A nanobody against pyruvate synthase subunit PorC

The target was PorC, a subunit of pyruvate synthase from Methanosarcina barkeri. Its site combined helical surfaces with neighboring strands and loops.

Target sequence: MKEIRIHGRGGQGSVTAAEMLSVAAFEDGKFSQAFPAFGVERRGAPVQAFTRINNNPIRLRSQVYTPDYVIVQDATLLETVDVASGVKDDGIIIVNTTENPESLKLNTKARVMTVDATKVAMDIIGVPIVNTVLLGAFAGATGEINVESIQHAIRARFSGKVGEKNANAIQKAYKLIRGEEA

Starting nanobody: QVQLVESGGGVVQPGRSLRLSCAASGFTGTPLLMGWYRQAPGKQRELVASIHVLDGFTNYADSVKGRFTISRDNSKNTMYLQMNSLKPEDTAVYYCATVVRDDVRLGVYLHWGQGTQVTVSS

Co-folded model of the target and the binder:
């Protein structure tokens, strides 16, 4: 079982990102589920969403307390939210930031990785919508989901040019976090 | 509650064809992806084929490419698996499955049916 926690602010599409991971995991032949954290969501407030991926059926209905992976959509959350809370020692935390991982000073044994997903979104999509872009970084960092399956889920969700721009941005973030592109 | 009912399984000789059907009902939200899994005796359940609901994009396991075709009837909540050139290694229980964005429970969840047996033997 692999468990993912996504940290964002209300209106940043954390639930949509979790859902797309679940669809992509199903295309990869895995069992999956995605759901929001319980509570009242307000625009701009911290929010969480979760994805579970497994090789066998998933019977759990609880929230994710000990994630294998964490995605942080907005680095300003690091000031007010313990994004590393419960992350496994062999886990990975991916942060959307221009800073290097060491400068974040997160209290965790998990591997901290960074990508400037905002710049990727601005360059390729034309707006600072990072939730889909970070899924490419997730695939590149973890290898848990095929990046092409994420691109298929994106094109199915967003038609035409919007879907293509998002799919291209996903591929760019995938390569960036792997060190395969400048 | 989502219900998936498979039909069209049976016993056939190698090289023959079968068509599986899956009737879906009881959605409390939006189906996103539909597919077929199979489980042979003593093996793990594997995805055979999938189809994206909105754009019709299909994907297949390598072992069935060129022999199996997944399709949907958009006017009905029915999915099909056309299985041609069947081999003994295709013997398994076949399960219909769907990934649904649930508007009541909130979130995305996988549902599947009870399965239908396909046996390929001479």
């Amino acid at each position: 079982m692999k468990e993912i926690r996504i940290h964002g602010r209300g209106g940043q599409g954390s639930v949509t990102a979790a859902e797309m991971l679940s669809v992509a995991a199903f295309e990869d032949g895995k069992f999956s589920q995605a759901f929001p954290a319980f509570g009242v969501e307000r625009r701009g407030a911290p929010v969480q969403a979760f994805t579970r991926i497994n090789n066998n059926p998933i019977r759990l209905r609880s929230q994710v307390y000990t994630p294998d992976y964490v995605i942080v959509q907005d680095a300003t959350l690091l000031e007010t939210v313990d994004v590393a809370s419960g992350v496994k020692d062999d886990g990975i935390i991916i942060v959307n930031t221009t800073e290097n991982p060491e400068s974040l000073k997160l209290n965790t044994k998990a591997r901290v990785m960074t990508v400037d997903a905002t710049k990727v979104a601005m360059d390729i999509i034309g707006v600072p919508i990072v939730n889909t872009v970070l899924l490419g970084a997730f695939a590149g960092a973890t290898g848990e989901i095929n990046v092409e399956s994420i691109q298929h889920a994106i094109r199915a969700r967003f038609s035409g040019k919007v879907g293509e721009k998002n799919a291209n941005a996903i591929q760019k973030a995938y390569k960036l976090i792997r060190g395969e592109e400048a | 509650q989502v219900q998936l009912v498979e039909s069209g399984g049976g016993v056939v000789q190698p090289g023959r064809s079968l068509r599986l059907s899956c009737a879906a009902s009881g959605f409390t939200g939006t189906p996103l992806l539909m597919g077929w899994y199979r489980q042979a005796p003593g093996k793990q359940r594997e995805l055979v084929a999938s189809i994206h609901v909105l754009d019709g994009f299909t994907n297949y396991a390598d072992s069935v490419k060129g022999r199996f075709t997944i399709s949907r009837d958009n006017s009905k909540n029915t999915m099909y698996l056309q299985m041609n050139s069947l081999k003994p290694e295709d013997t398994a229980v076949y399960y219909c499955a769907t990934v649904v964005r649930d508007d009541v429970r909130l979130g995305v969840y996988l549902h599947w049916g009870q399965g239908t047996q396909v046996t390929v033997s001479s």

Every structure and every verdict on binding came from computation, not measurement. Residues are numbered sequentially along each chain, not by an antibody scheme. Each variant edited the nanobody and was compared with the baseline, the best design up to that point.

The first variant changed N to K at framework position 59, where asparagine touched target E27. Predicted affinity held steady, and the edit was dropped. Lysine formed a salt bridge with E27, perhaps offset by the cost of shedding water.

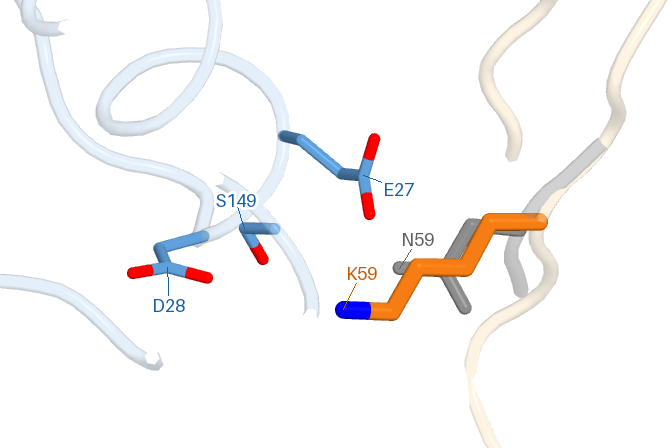
N to K at position 59, with the old side chain gray, the new one orange, and target E27, D28 and S149 blue. Each close-up shows one of several predicted models, with close polar atoms joined by dashes; the text follows the consensus of the predictions, so the two can differ.

The next variant combined H to L at position 52, D to E at 55 and Y to S at 109. Histidine had hydrogen-bonded to target E27 and touched H152 and A156, aspartate had met target A156, and tyrosine target Q33. The set was computed to be highly unfavorable and was discarded. No reliable complex emerged, so no single edit could be blamed.

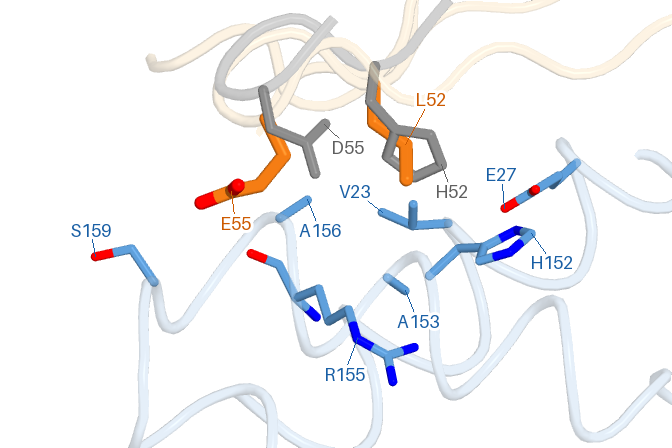
H to L at position 52 and D to E at 55, near target E27, H152 and A156.

In CDR3, V to L at position 99 replaced a valine resting on target F26. Predicted affinity rose slightly, giving a new baseline. Leucine reached target S22 and V23, probably filling the space better, and binder R101 gained a salt bridge with target E19.

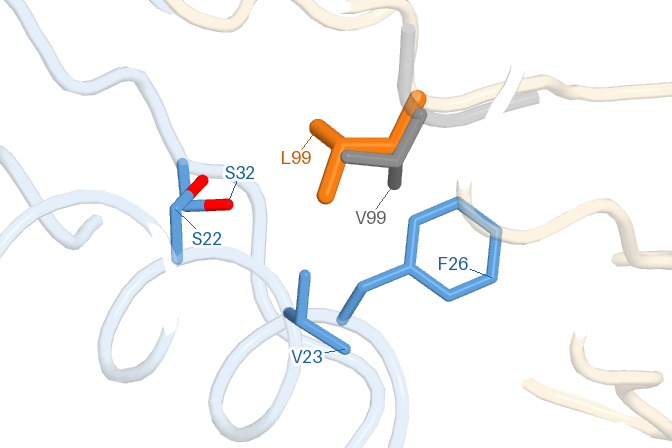
V to L at position 99, beside target S22, V23 and F26.

R to S at position 105 replaced an arginine lying near target R61. This variant was predicted to bind slightly better and was kept. Serine only grazed target P36, so the likely benefit was relief of repulsion between positive charges.

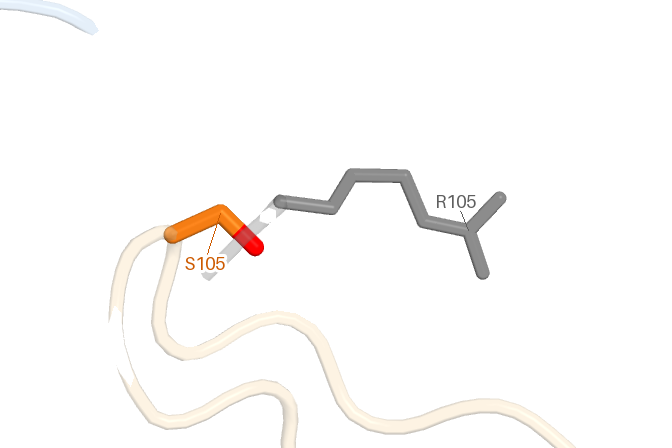
R to S at position 105, with the old binder laid onto the new pose.

In CDR2, H to F at position 52 replaced the histidine bonded to target E27. Predicted affinity fell, so histidine stayed. Phenylalanine lay against target V23, E27, A153 and A156, but this packing apparently could not make up for the hydrogen bond.

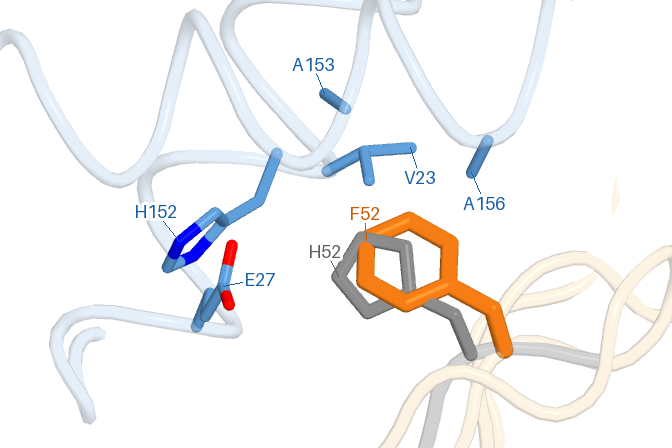
H to F at position 52, among target V23, E27, A153 and A156.

L to W at position 99 enlarged a side chain that touched target S22, V23 and F26 in the baseline. The variant was predicted to bind far worse and was rejected. It could not be placed with confidence, plausibly because tryptophan was too bulky for the space.

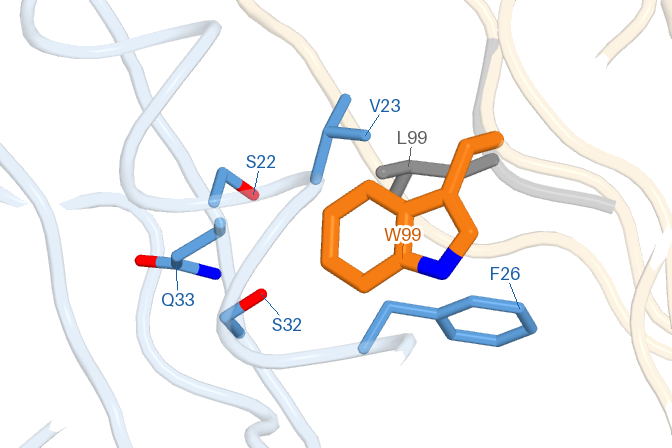
L to W at position 99, with target S22, V23, F26 and S32.

V to L at position 108 altered a residue that touched target E19 and shared a backbone hydrogen bond with target A34. The edit was computed to be unfavorable and was dropped. Leucine kept those contacts, but binder L32 lost target E19 and V23, suggesting that the longer side chain displaced its neighbor.

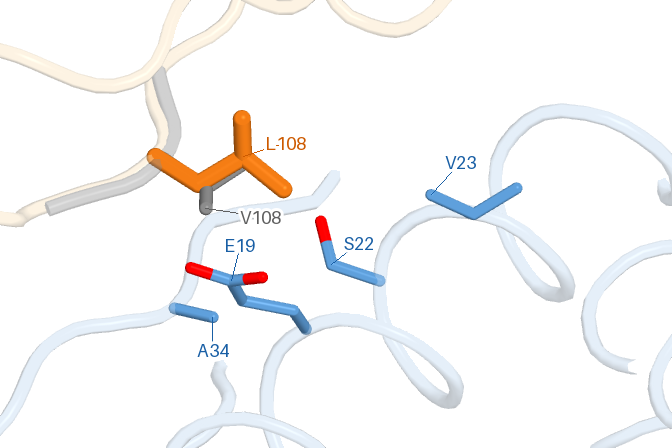
V to L at position 108, near target E19 and A34.

V to Q at position 108 replaced the same valine between target E19 and A34. Predicted affinity fell sharply, and valine remained. Glutamine kept the backbone bond and added a hydrogen bond to E19, yet binder L32 again lost target V23. Compact shape seemed to matter more than an extra polar contact.

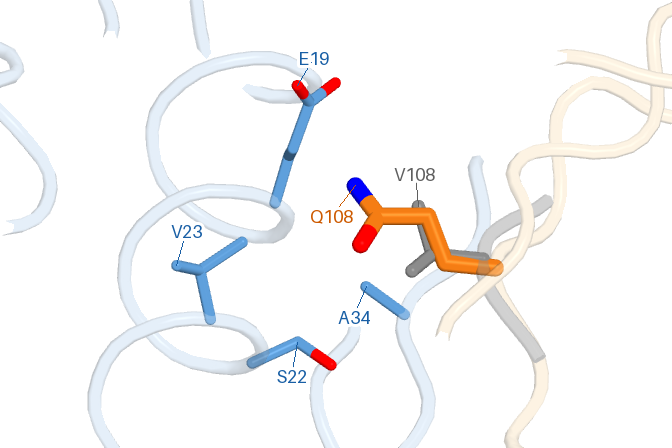
V to Q at position 108, near target E19, V23 and A34.

Another variant joined H to Y at position 52, F to S at 57 and L to Y at 106. The old residues contacted target E27, H152 and P36, respectively. It was predicted to bind about as well, and the baseline stood. Binder Y52 hydrogen-bonded to target E27 and S57 to target H152, while Y106 stayed on target P36. Tyrosine's hydroxyl may have supplied what phenylalanine lacked at 52, though the accompanying edits left this uncertain.

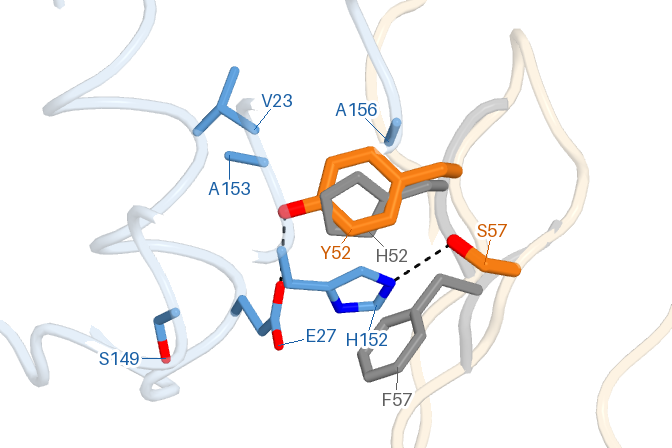
H to Y at position 52 and F to S at 57, with target E27, H152 and A156.

R to Y at position 101 exchanged an arginine that paired with target E19 but lay near the like charge of target R157. The edit was computed to be strongly unfavorable, so arginine stayed. Tyrosine touched E19 without a salt bridge, and binder L32 lost contacts too. The attraction to E19 probably outweighed any repulsion from R157.

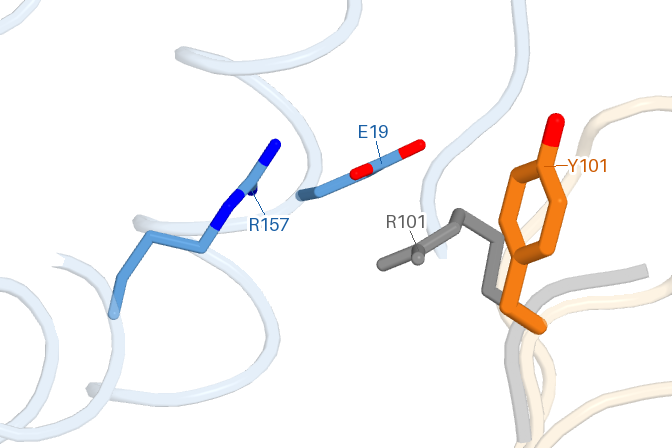
R to Y at position 101, with target E19 and R157.

G to D at position 107, Y to D at 109 and L to M at 110 came together. Glycine had skimmed target A34, F35 and P36, tyrosine had lain on target Q33 and R61, and leucine on target F26 and F31. Predicted affinity rose, and all three entered the baseline. Binder D109 formed a salt bridge with target R61, while D107 and M110 kept their predecessors' contacts. Either charge pairing or methionine's flexible fit could have helped, but neither was isolated.

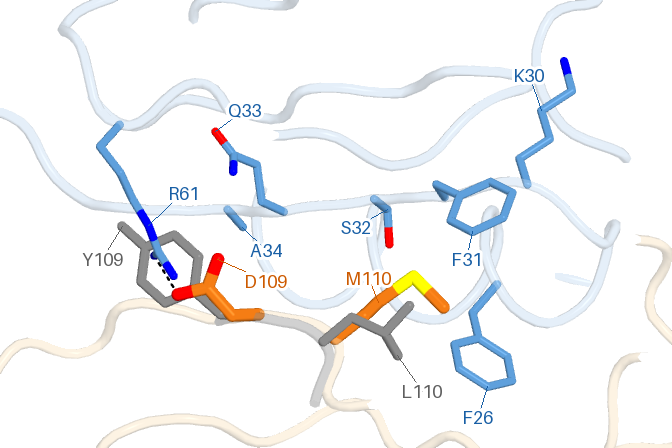
L to M at position 110 and Y to D at 109, with target F26, F31, Q33 and R61.

In CDR1, L to I at position 33 reshaped a side chain that by then touched only target F26. The edit was computed to be slightly favorable and was carried forward. Isoleucine also met target V23 and E27, and its branching near the backbone may have suited this helix surface.

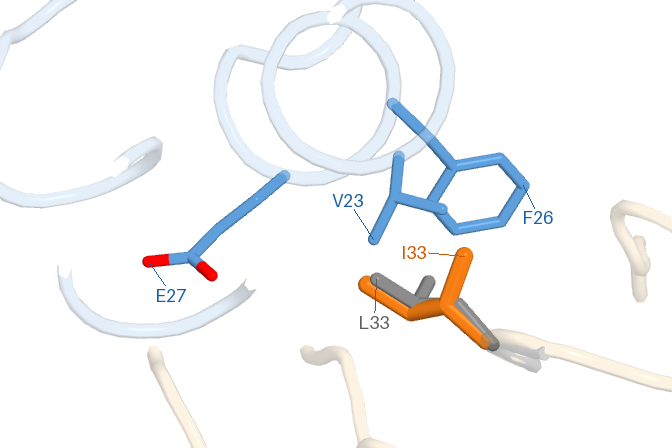
L to I at position 33, beside target V23, F26 and E27.

I to V at position 33 then shortened the residue spanning target V23, F26 and E27. Predicted affinity hardly moved, and isoleucine was retained. Valine touched only F26, suggesting that the branching it shares with isoleucine mattered more than reach.

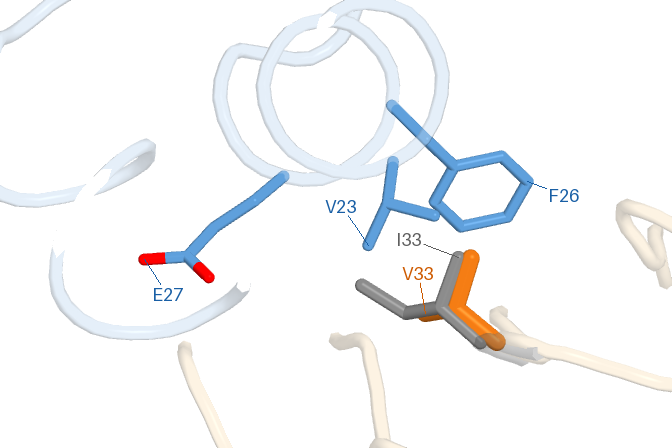
I to V at position 33, beside target V23, F26 and E27.

A further variant combined D to S at position 55, F to S at 57 and D to N at 107. The first two had touched target A156 and H152, and the third had brushed the target strand around F35. The set was computed to be neutral and was not kept. Both serines retained those partners, binder S57 adding a hydrogen bond, and N107 settled against target F35. These positions appeared tolerant.

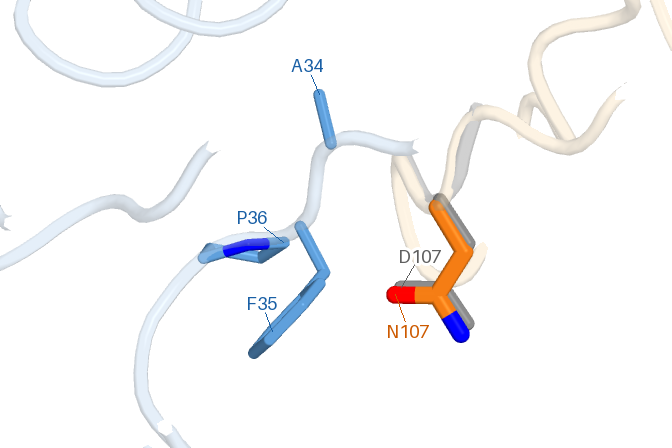
D to N at position 107, along target A34, F35 and P36.

D to E at position 109 lengthened the acid paired with target R61. The variant was predicted to bind much the same, so aspartate stayed. Glutamate preserved the salt bridge, which apparently accommodated either length.

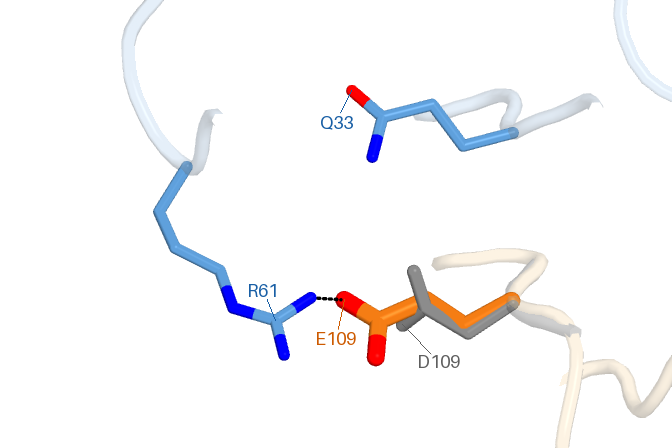
D to E at position 109, with target Q33 and R61.

M to S at position 34 was combined with D to S at 55 and D to N at 109. Methionine had grazed target F26, and the aspartates had met target A156 and R61. Predicted affinity was essentially unchanged, and the baseline stood. The serines kept the old contacts, while binder N109 traded the salt bridge for a hydrogen bond to target Q33. That bridge therefore seemed replaceable, at least in this combination.

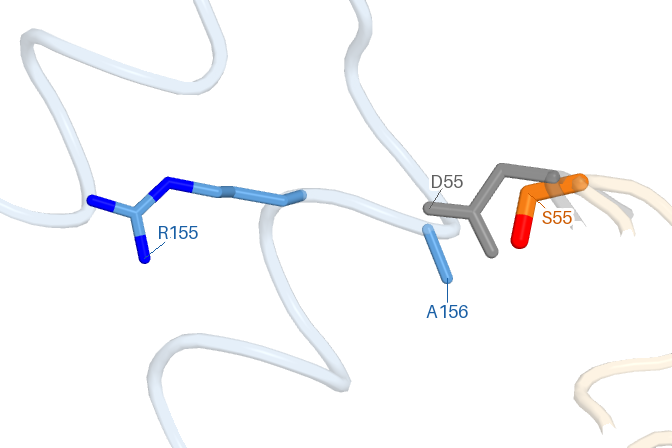
D to S at position 55, near target R155 and A156.

L to H at position 99 put a polar ring where leucine touched target S22, V23 and F26. The variant was predicted to bind worse and was set aside. Histidine hydrogen-bonded to the backbone and side chain of target S32 but lost V23. Those bonds probably did not repay the cost of burying a polar group.

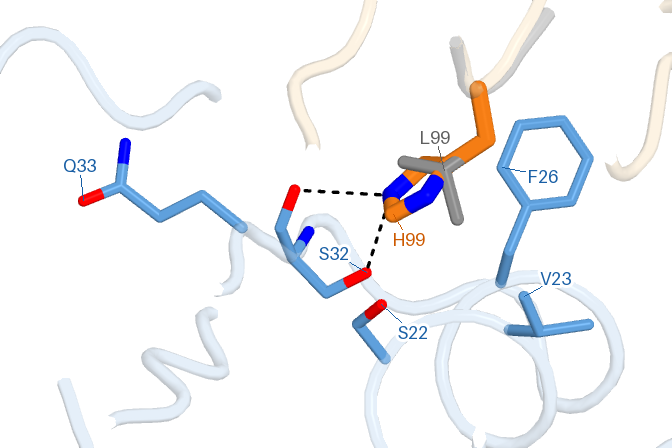
L to H at position 99, with target S22, V23, F26 and S32.

The best design overall carried I33, L99, S105, D107, D109 and M110, and was predicted to bind far better than the start, with a confidently modelled interface.

Final nanobody: QVQLVESGGGVVQPGRSLRLSCAASGFTGTPLIMGWYRQAPGKQRELVASIHVLDGFTNYADSVKGRFTISRDNSKNTMYLQMNSLKPEDTAVYYCATLVRDDVSLDVDMHWGQGTQVTVSS

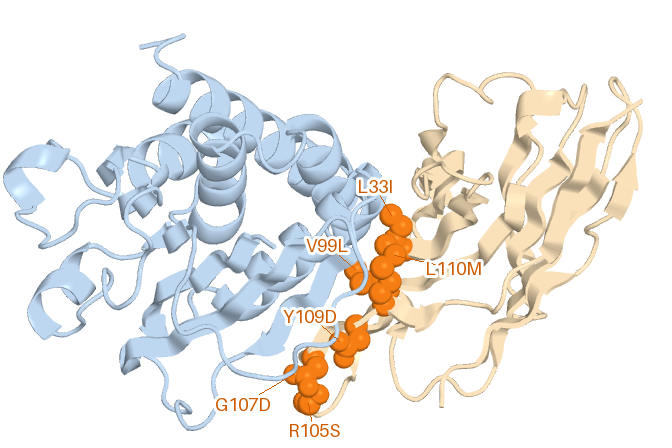
The final complex, with the target pale blue, the binder pale orange and side chains differing from the start as orange spheres.

The predictions favored a binder that covered target V23, F26 and F31 with moderately sized nonpolar side chains: isoleucine or valine at 33, leucine at 99 and, as part of a joint edit, methionine at 110, supported by framework Y37, L47 and W112. Around this patch they favored a compact valine at 108 with its backbone bonded to target A34, arginine at 101 facing target E19, and a hydrogen-bonding ring at 52 facing target E27. Near target R61, acidic or neutral polar residues were accepted, and binder positions 55, 57 and 107 appeared permissive. The choices to avoid were a bulky or polar ring at 99, a longer side chain at 108, arginine at 105, and loss of the polar pairings made by 52 and 101.